# Substitutions in a minibinder against a RelE/ParE family toxin

The target is a type II toxin-antitoxin system RelE/ParE family toxin from Pseudomonadota.

Target sequence: MAIYRLFPAAEADLENIWHYTLRMWGTDQAVSYLDGFEHAFRFLSNTPHVCRERFEFTPPVRIFHHEKHLIVYLVREGEVHVVRILHENMDVDEQLADE

Starting binder sequence: DKVEVELEGEKFYISEDPEDLLEILKAILKVAEKEGDEDLIKTVETMIEMVENGEVPYFVKWYLAKVLSRRTEDEELKKVLNKMVEFFEELLQ

Predicted starting complex, target first:
Amino acid sequence: MAIYRLFPAAEADLENIWHYTLRMWGTDQAVSYLDGFEHAFRFLSNTPHVCRERFEFTPPVRIFHHEKHLIVYLVREGEVHVVRILHENMDVDEQLADE
Amino acid sequence: DKVEVELEGEKFYISEDPEDLLEILKAILKVAEKEGDEDLIKTVETMIEMVENGEVPYFVKWYLAKVLSRRTEDEELKKVLNKMVEFFEELLQ
């Protein structure tokens, strides 16, 4: 059972990643990458404190590096909440400020 | 189990049976082609390929149905895809 949720912004991020990866990498690689995100989300839901809280952000977030992307998440009431999914080259401060 | 739906005046079934799923996906593809949205079309084509190749993670089916539902501008198709999302969501448990 998955004990994680994606914020609307993270849902939009993942949709953009799907369309981009499908266009640029083709079917097999895009599907594999999408499935890899689900495995990463389940891993985080089972070990939510594996990444330290980053208090330089408001609210503090945790950042898990998955392949070419950063999964930015919070832990609330034992649940993992995915806030954003950002390309590894993006500035996290700048991207979270747009929330 | 399976769920009966109607799309463009024809009846289809949302089920785990690949033959049922391929039938509705091919009908969905025709609607996507009329919309002319290339990302929508490619996503449906990908789902068809995955089902034809025999093994599709439930998460991928569930998520791609959601992507299609949010992206299509056809209200009848959106309703069908929402039922598909519900169907696969129950299987994810």

All structures and binding changes below are computed predictions, and none has been checked by measurement.

## Trial 1: Arg70Lys

Arg70, on the binder's third helix, forms salt bridges with the target's Glu11 and Glu15. With Arg70Lys, predicted binding goes down sharply. The variant has no reliably modelled placement on the target, so its contacts can't be read. Lysine keeps the positive charge, which suggests that charge alone is not enough: arginine's longer reach and broad guanidinium group may be what lets it engage both glutamates. The starting sequence remains the working design.

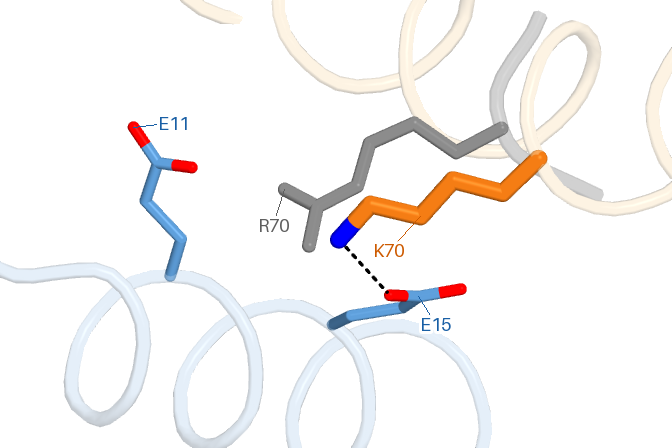
Arg70Lys beside target Glu11 and Glu15, with the old side chain in gray, the new one in orange and the target's residues in blue. These views use one predicted model apiece and draw its polar contacts as dashes; the discussion ignores those that don't recur across predictions.

## Trial 2: Val67Gln

Val67, also on the third helix, only grazes the target's Glu15, Trp18 and His19. Val67Gln is expected to weaken the complex greatly. Again the binding arrangement is too uncertain to interpret. One possibility is that a longer, polar side chain fits poorly where a compact hydrophobic one sat, though there are no contacts to confirm that. Valine stays.

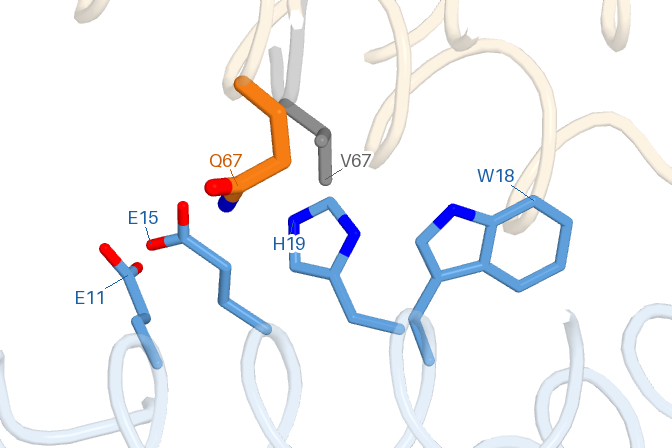
Val67Gln with target Glu11, Glu15, Trp18 and His19.

## Trial 3: Thr46Ala

Thr46, on the binder's second helix, rests against the target's Trp18 and Thr27. The Thr46Ala change is predicted to help binding a great deal. Alanine keeps both contacts and adds the target's Leu22. Removing threonine's branch and hydroxyl probably lets the helix settle closer to this largely hydrophobic patch, and alanine is also the better helix former. Ala46 goes into the working design.

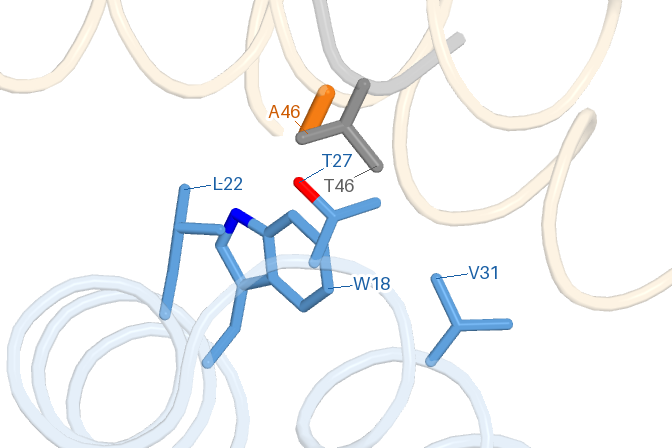
Thr46Ala with target Trp18, Leu22, Thr27 and Val31.

## Trial 4: Tyr63Phe

Tyr63, on the binder's third helix, lies against the target's Leu14 and Leu34 and hydrogen-bonds to the backbone at Glu11 and Glu15. The computed result for Tyr63Phe is tighter binding. Phenylalanine gives up the hydrogen bonding, but its ring holds both leucines and also leans on Glu15. The hydroxyl may not have repaid the cost of stripping away its water, since backbone groups in a helix mostly have partners already. The working design now carries Thr46Ala/Tyr63Phe.

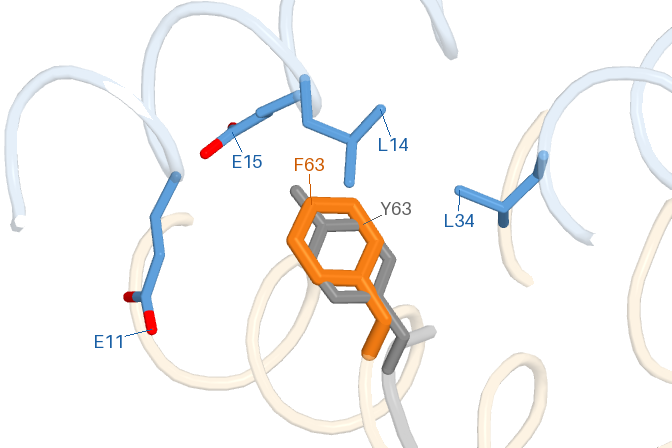
Tyr63Phe with target Glu11, Leu14, Glu15 and Leu34.

## Trial 5: Asp39Gln

Asp39, on the binder's second helix, contacts the target's His19 and forms a salt bridge with its Arg23. With Asp39Gln, the predicted interaction is essentially unaffected. Glutamine still meets His19, but the salt bridge is gone. That ion pair seems to add little, as is common when water competes for both charges. The working design keeps Asp39.

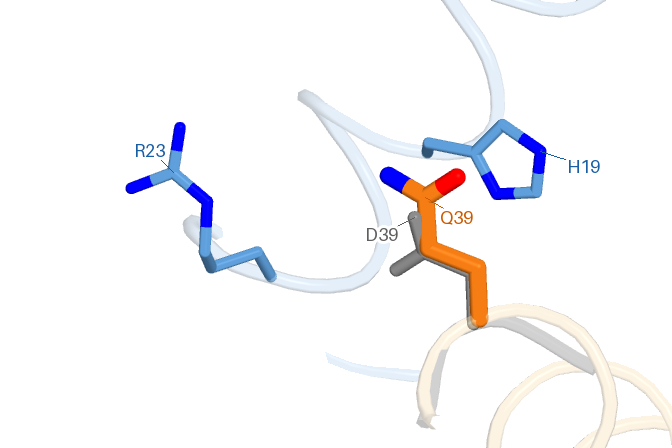
Asp39Gln with target His19 and Arg23.

## Trial 6: Phe59Leu

Phe59, early in the binder's third helix, sits against the target's Leu34 and Glu38. The Phe59Leu variant is predicted to bind much less strongly than the working design. Leucine still touches Glu38 but no longer reaches Leu34. Being hydrophobic is apparently not sufficient here, and the ring's length and flat surface are probably needed to cover the target's leucine. Phe59 is retained.

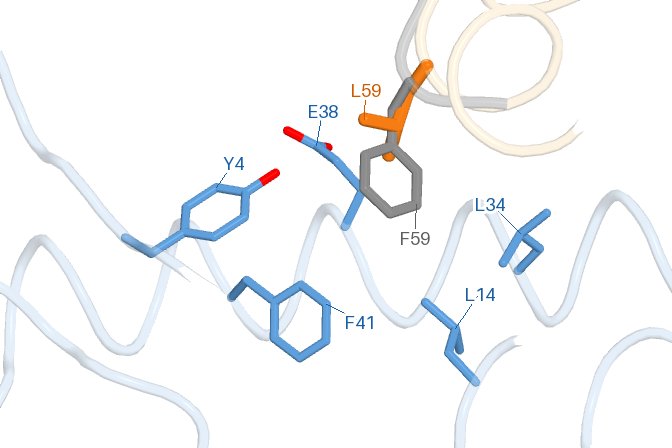
Phe59Leu with target Tyr4, Leu14, Leu34, Glu38 and Phe41.

## Trial 7: Asp39Ser

This substitution puts a small polar residue in place of the binder aspartate that meets the target's His19 and Arg23. With Asp39Ser, predicted binding stays about where it was. Serine makes no salt bridge and only brushes His19, so close contact with the histidine looks dispensable too. The substitution is not carried forward.

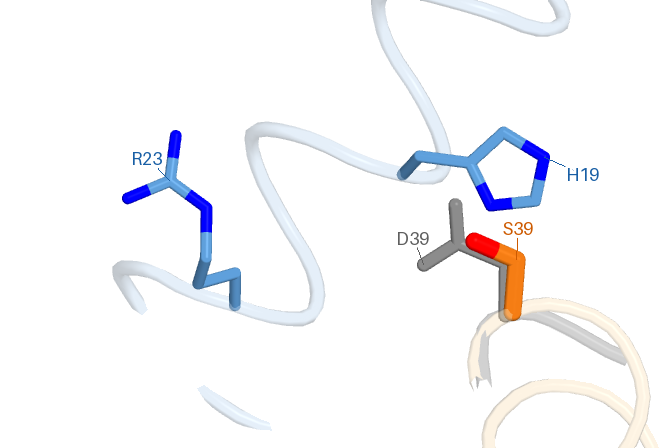
Asp39Ser with target His19 and Arg23.

## Trial 8: Phe63Thr

The binder's Phe63 spans the target's Leu14, Glu15 and Leu34. Phe63Thr is expected to weaken the complex. Threonine keeps only Leu34, and although the binder's Phe59 picks up the target's Phe41, that does not make up the difference. A short, partly polar side chain probably leaves much of the ring's space unfilled. Phe63 stays.

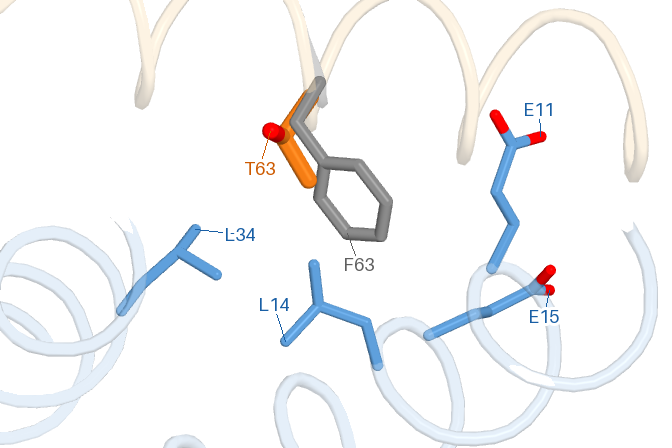
Phe63Thr with target Glu11, Leu14, Glu15 and Leu34.

## Trial 9: Asp39Ala

Here the binder's Asp39 loses the carboxylate that pairs with the target's Arg23, next to its contact with His19. The Asp39Ala change is predicted to be roughly neutral for binding. Alanine has only a glancing contact with His19 and cannot hydrogen-bond through its side chain, which suggests that the position does not even need to be polar. The working design is unchanged.

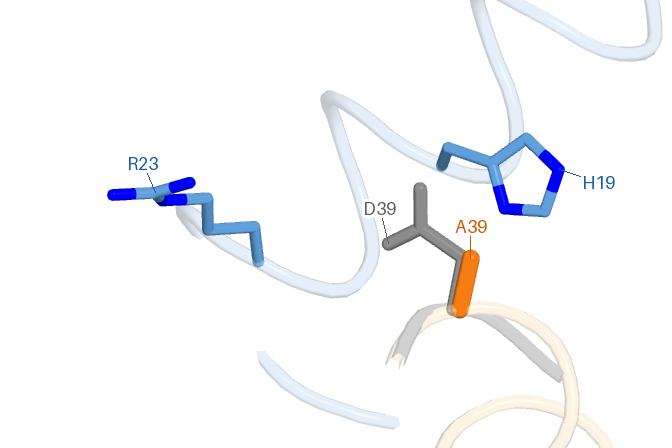
Asp39Ala with target His19 and Arg23.

## Trial 10: Leu64Tyr

Leu64, on the binder's third helix, nestles against the target's Trp18 and Leu34. For Leu64Tyr, the computation gives far weaker binding. Tyrosine keeps Trp18 but loses Leu34, and the changes spread to the binder's second helix: Asp39 leaves His19, Thr43 loses its hydrogen bond to Trp18, and Ala46 leaves Leu22. The binder's Phe59 does gain the target's Phe41. The pattern suggests that the bulky ring pushes the binder out of its seat around Trp18. Leucine is kept.

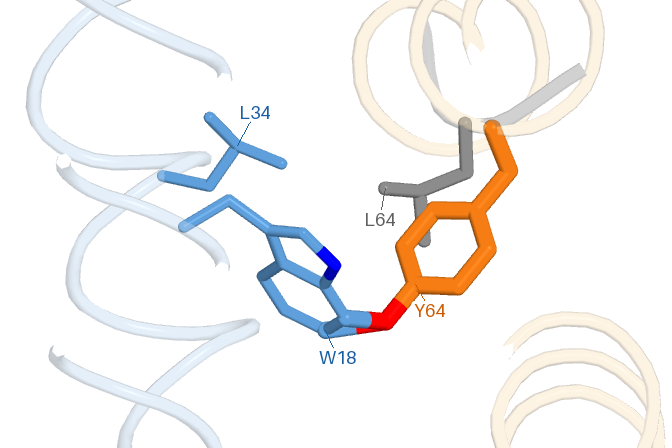
Leu64Tyr with target Trp18 and Leu34.

## Trial 11: Asp39Thr

Threonine brings a branched, uncharged side chain to the spot where the binder's Asp39 meets the target's His19 and Arg23. The modelled interaction with the Asp39Thr variant is about the same as before. Threonine keeps the His19 contact without the salt bridge. Since glutamine, serine and alanine behave alike, this position probably contributes little to the interface. Asp39 remains.

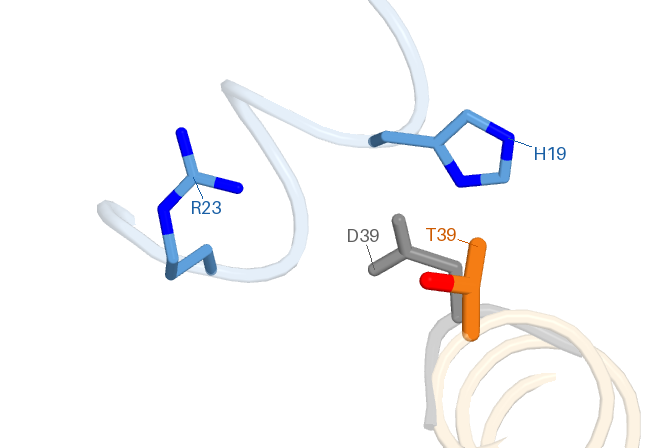
Asp39Thr with target His19 and Arg23.

## Trial 12: Ala46Tyr

The binder's Ala46 fits against the target's Trp18, Leu22 and Thr27. The Ala46Tyr variant is expected to bind far less strongly than the working design. Of those partners, tyrosine keeps only Leu22. The binder's Thr43 comes away from Trp18, hydrogen bond included, and its Asp39 leaves His19.

New contacts appear, with the binder's Met50, Pro57 and Phe59 meeting the target's Trp18, Val31 and Phe41 respectively, but they look like signs of a displaced binder. Taken with the predicted gain from threonine to alanine, this points to a site with very little room. Ala46 stays.

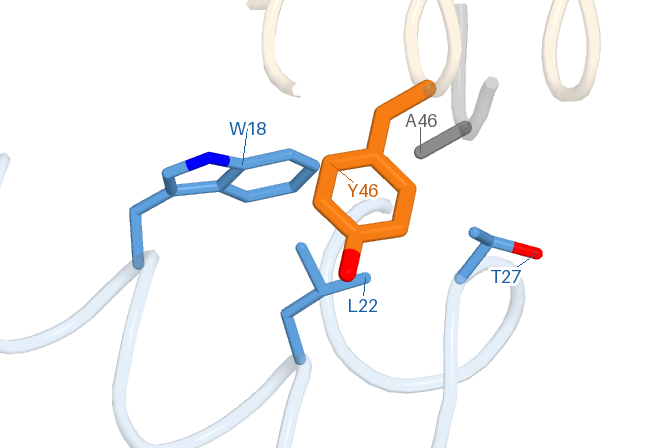
Ala46Tyr with target Trp18, Leu22 and Thr27.

## Trial 13: Arg70Val

This substitution swaps the binder arginine that bridges the target's Glu11 and Glu15 for a short hydrophobic residue. With Arg70Val, predicted binding goes down. Valine makes no salt bridges and only skims Glu15, so the lost charge pairing is the likely cause. The contacts don't explain why the drop is smaller than with lysine, but neither residue stands in for arginine, which is retained.

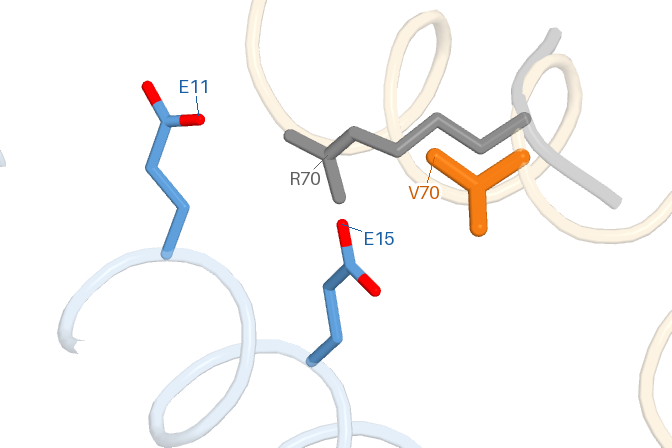
Arg70Val with target Glu11 and Glu15.

## Trial 14: Trp62Asn

Trp62, on the binder's third helix, makes only slight contact with the target's Glu11. Trp62Asn is expected to leave the complex about as stable as it was. Asparagine has no consistent contact with the target. The tryptophan, for all its size, seems to lie at the margin and bury little against the toxin. With no gain predicted, the working design keeps Trp62.

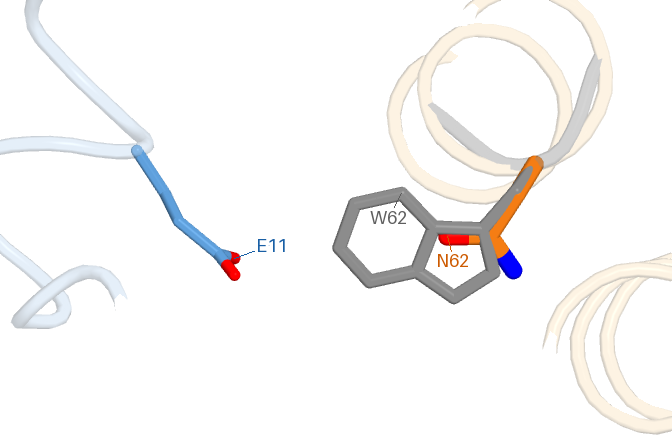
Trp62Asn with target Glu11.

## Trial 15: Met50Leu

Met50, on the binder's second helix, leans on the target's Val31. The Met50Leu change comes out as roughly neutral for predicted binding. Leucine holds on to Val31 and also reaches the target's Thr27. The two side chains are similar in size and hydrophobicity, so they probably do much the same job, and the added contact brings no clear benefit. Met50 stays.

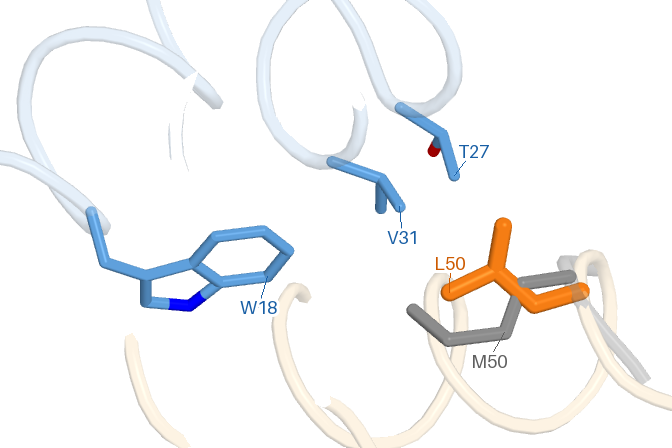
Met50Leu with target Trp18, Thr27 and Val31.

## Trial 16: Phe63Lys

A positive charge now replaces the binder ring that covers the target's Leu14, Glu15 and Leu34. The computed outcome for Phe63Lys is weaker binding. Lysine forms a salt bridge with the target's Glu11 and still touches Leu14, but it lets go of Glu15 and Leu34. As with threonine, only part of the patch is covered, and the new ion pair apparently cannot replace the ring's hydrophobic contact. Phenylalanine is kept.

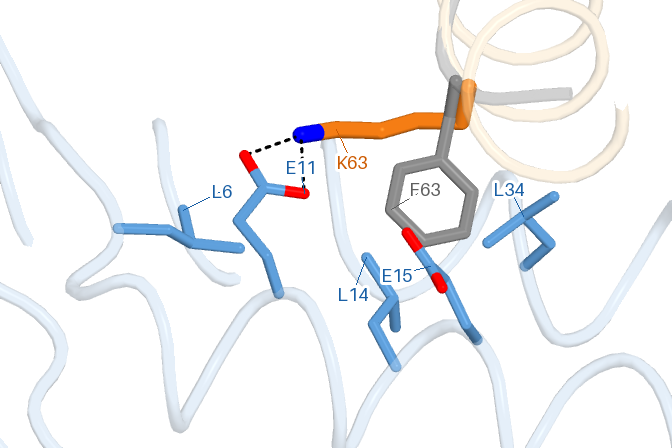
Phe63Lys with target Leu6, Glu11, Leu14, Glu15 and Leu34.

## Trial 17: Leu64Met

The binder's Leu64, which touches the target's Trp18 and Leu34, is exchanged for a flexible residue of similar size. With Leu64Met, the predicted interaction suffers. Methionine keeps Trp18 but loses Leu34, just as tyrosine does. The binder's Ala46 loses contact with the target's Thr27, its Glu49 loses a hydrogen bond to that same residue, and its Val60 leaves Val31. New contacts from the binder's Phe59 to Phe41 and Phe63 to Trp18 do not compensate. Leucine's branched shape seems to be what fits both partners at once, and it stays.

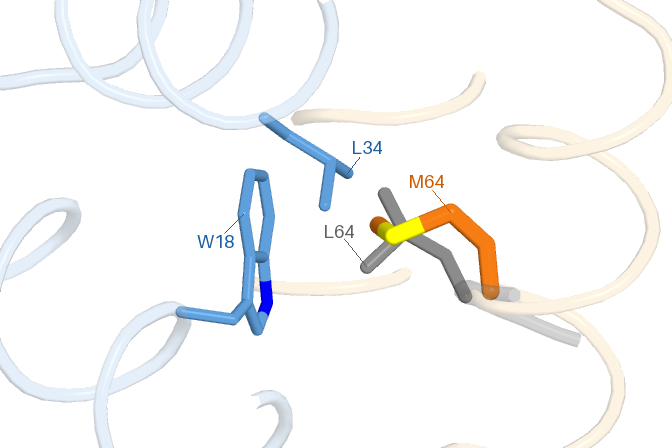
Leu64Met with target Trp18 and Leu34.

## Trial 18: Phe59Glu

This substitution puts an acid in place of the binder ring that rests on the target's Leu34 and Glu38. The Phe59Glu variant is predicted to bind less strongly than the working design. Glutamate gains a salt bridge with the target's Arg42, but it loses Leu34 and places its negative charge next to Glu38. The binder's Val60 also comes away from Val31 and Leu34. Lost coverage of Leu34 is common to both substitutions here and is a likely cause. The Arg42 pairing may be why glutamate fares less badly than leucine. Phe59 is retained.

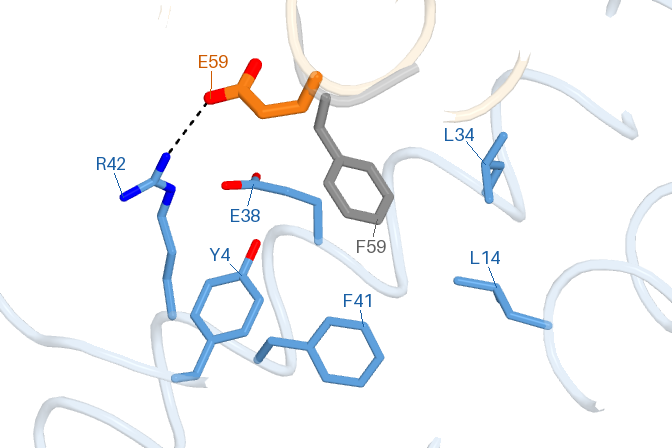
Phe59Glu with target Tyr4, Leu14, Leu34, Glu38, Phe41 and Arg42.

## The final design

The best design overall is Thr46Ala/Tyr63Phe. It is predicted to bind far more strongly than the starting design, and its interface is modelled with confidence.

Final binder sequence: DKVEVELEGEKFYISEDPEDLLEILKAILKVAEKEGDEDLIKTVEAMIEMVENGEVPYFVKWFLAKVLSRRTEDEELKKVLNKMVEFFEELLQ

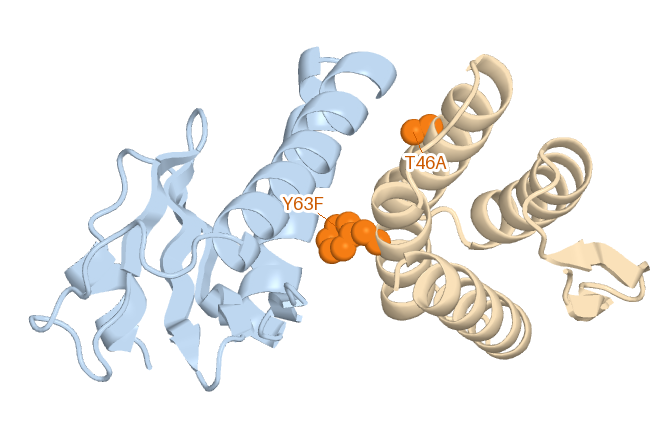
The whole final complex, with the target in pale blue, the binder in pale orange and the side chains that differ from the start as orange spheres.

## What this target wants from a binder

The predictions favor close hydrophobic coverage of the target's helical surface around Leu14, Trp18, Leu22, Val31 and Leu34. On the binder's third helix, that means phenylalanine at 59, phenylalanine without a hydroxyl at 63, and leucine at 64. All three touch the target's Leu34, with Val60 alongside. Valine is preferred over glutamine at 67, and arginine is favored at 70, facing the target's Glu11 and Glu15.

On the second helix, the predictions favor a very small residue at 46, where alanine gives the largest gain. Nearby Thr43 hydrogen-bonds to the target's Trp18, though it is not itself varied. Position 50 accepts methionine or leucine, 39 tolerates every replacement tried, and 62 can do without its tryptophan.

The predictions argue against adding bulk at 46 or 64, and against trading the rings at 59 and 63 for salt bridges. They also warn against assuming that a conservative substitution is safe: Arg70Lys, Phe59Leu and Leu64Met all keep the general chemistry of the side chain, and all are predicted to weaken binding.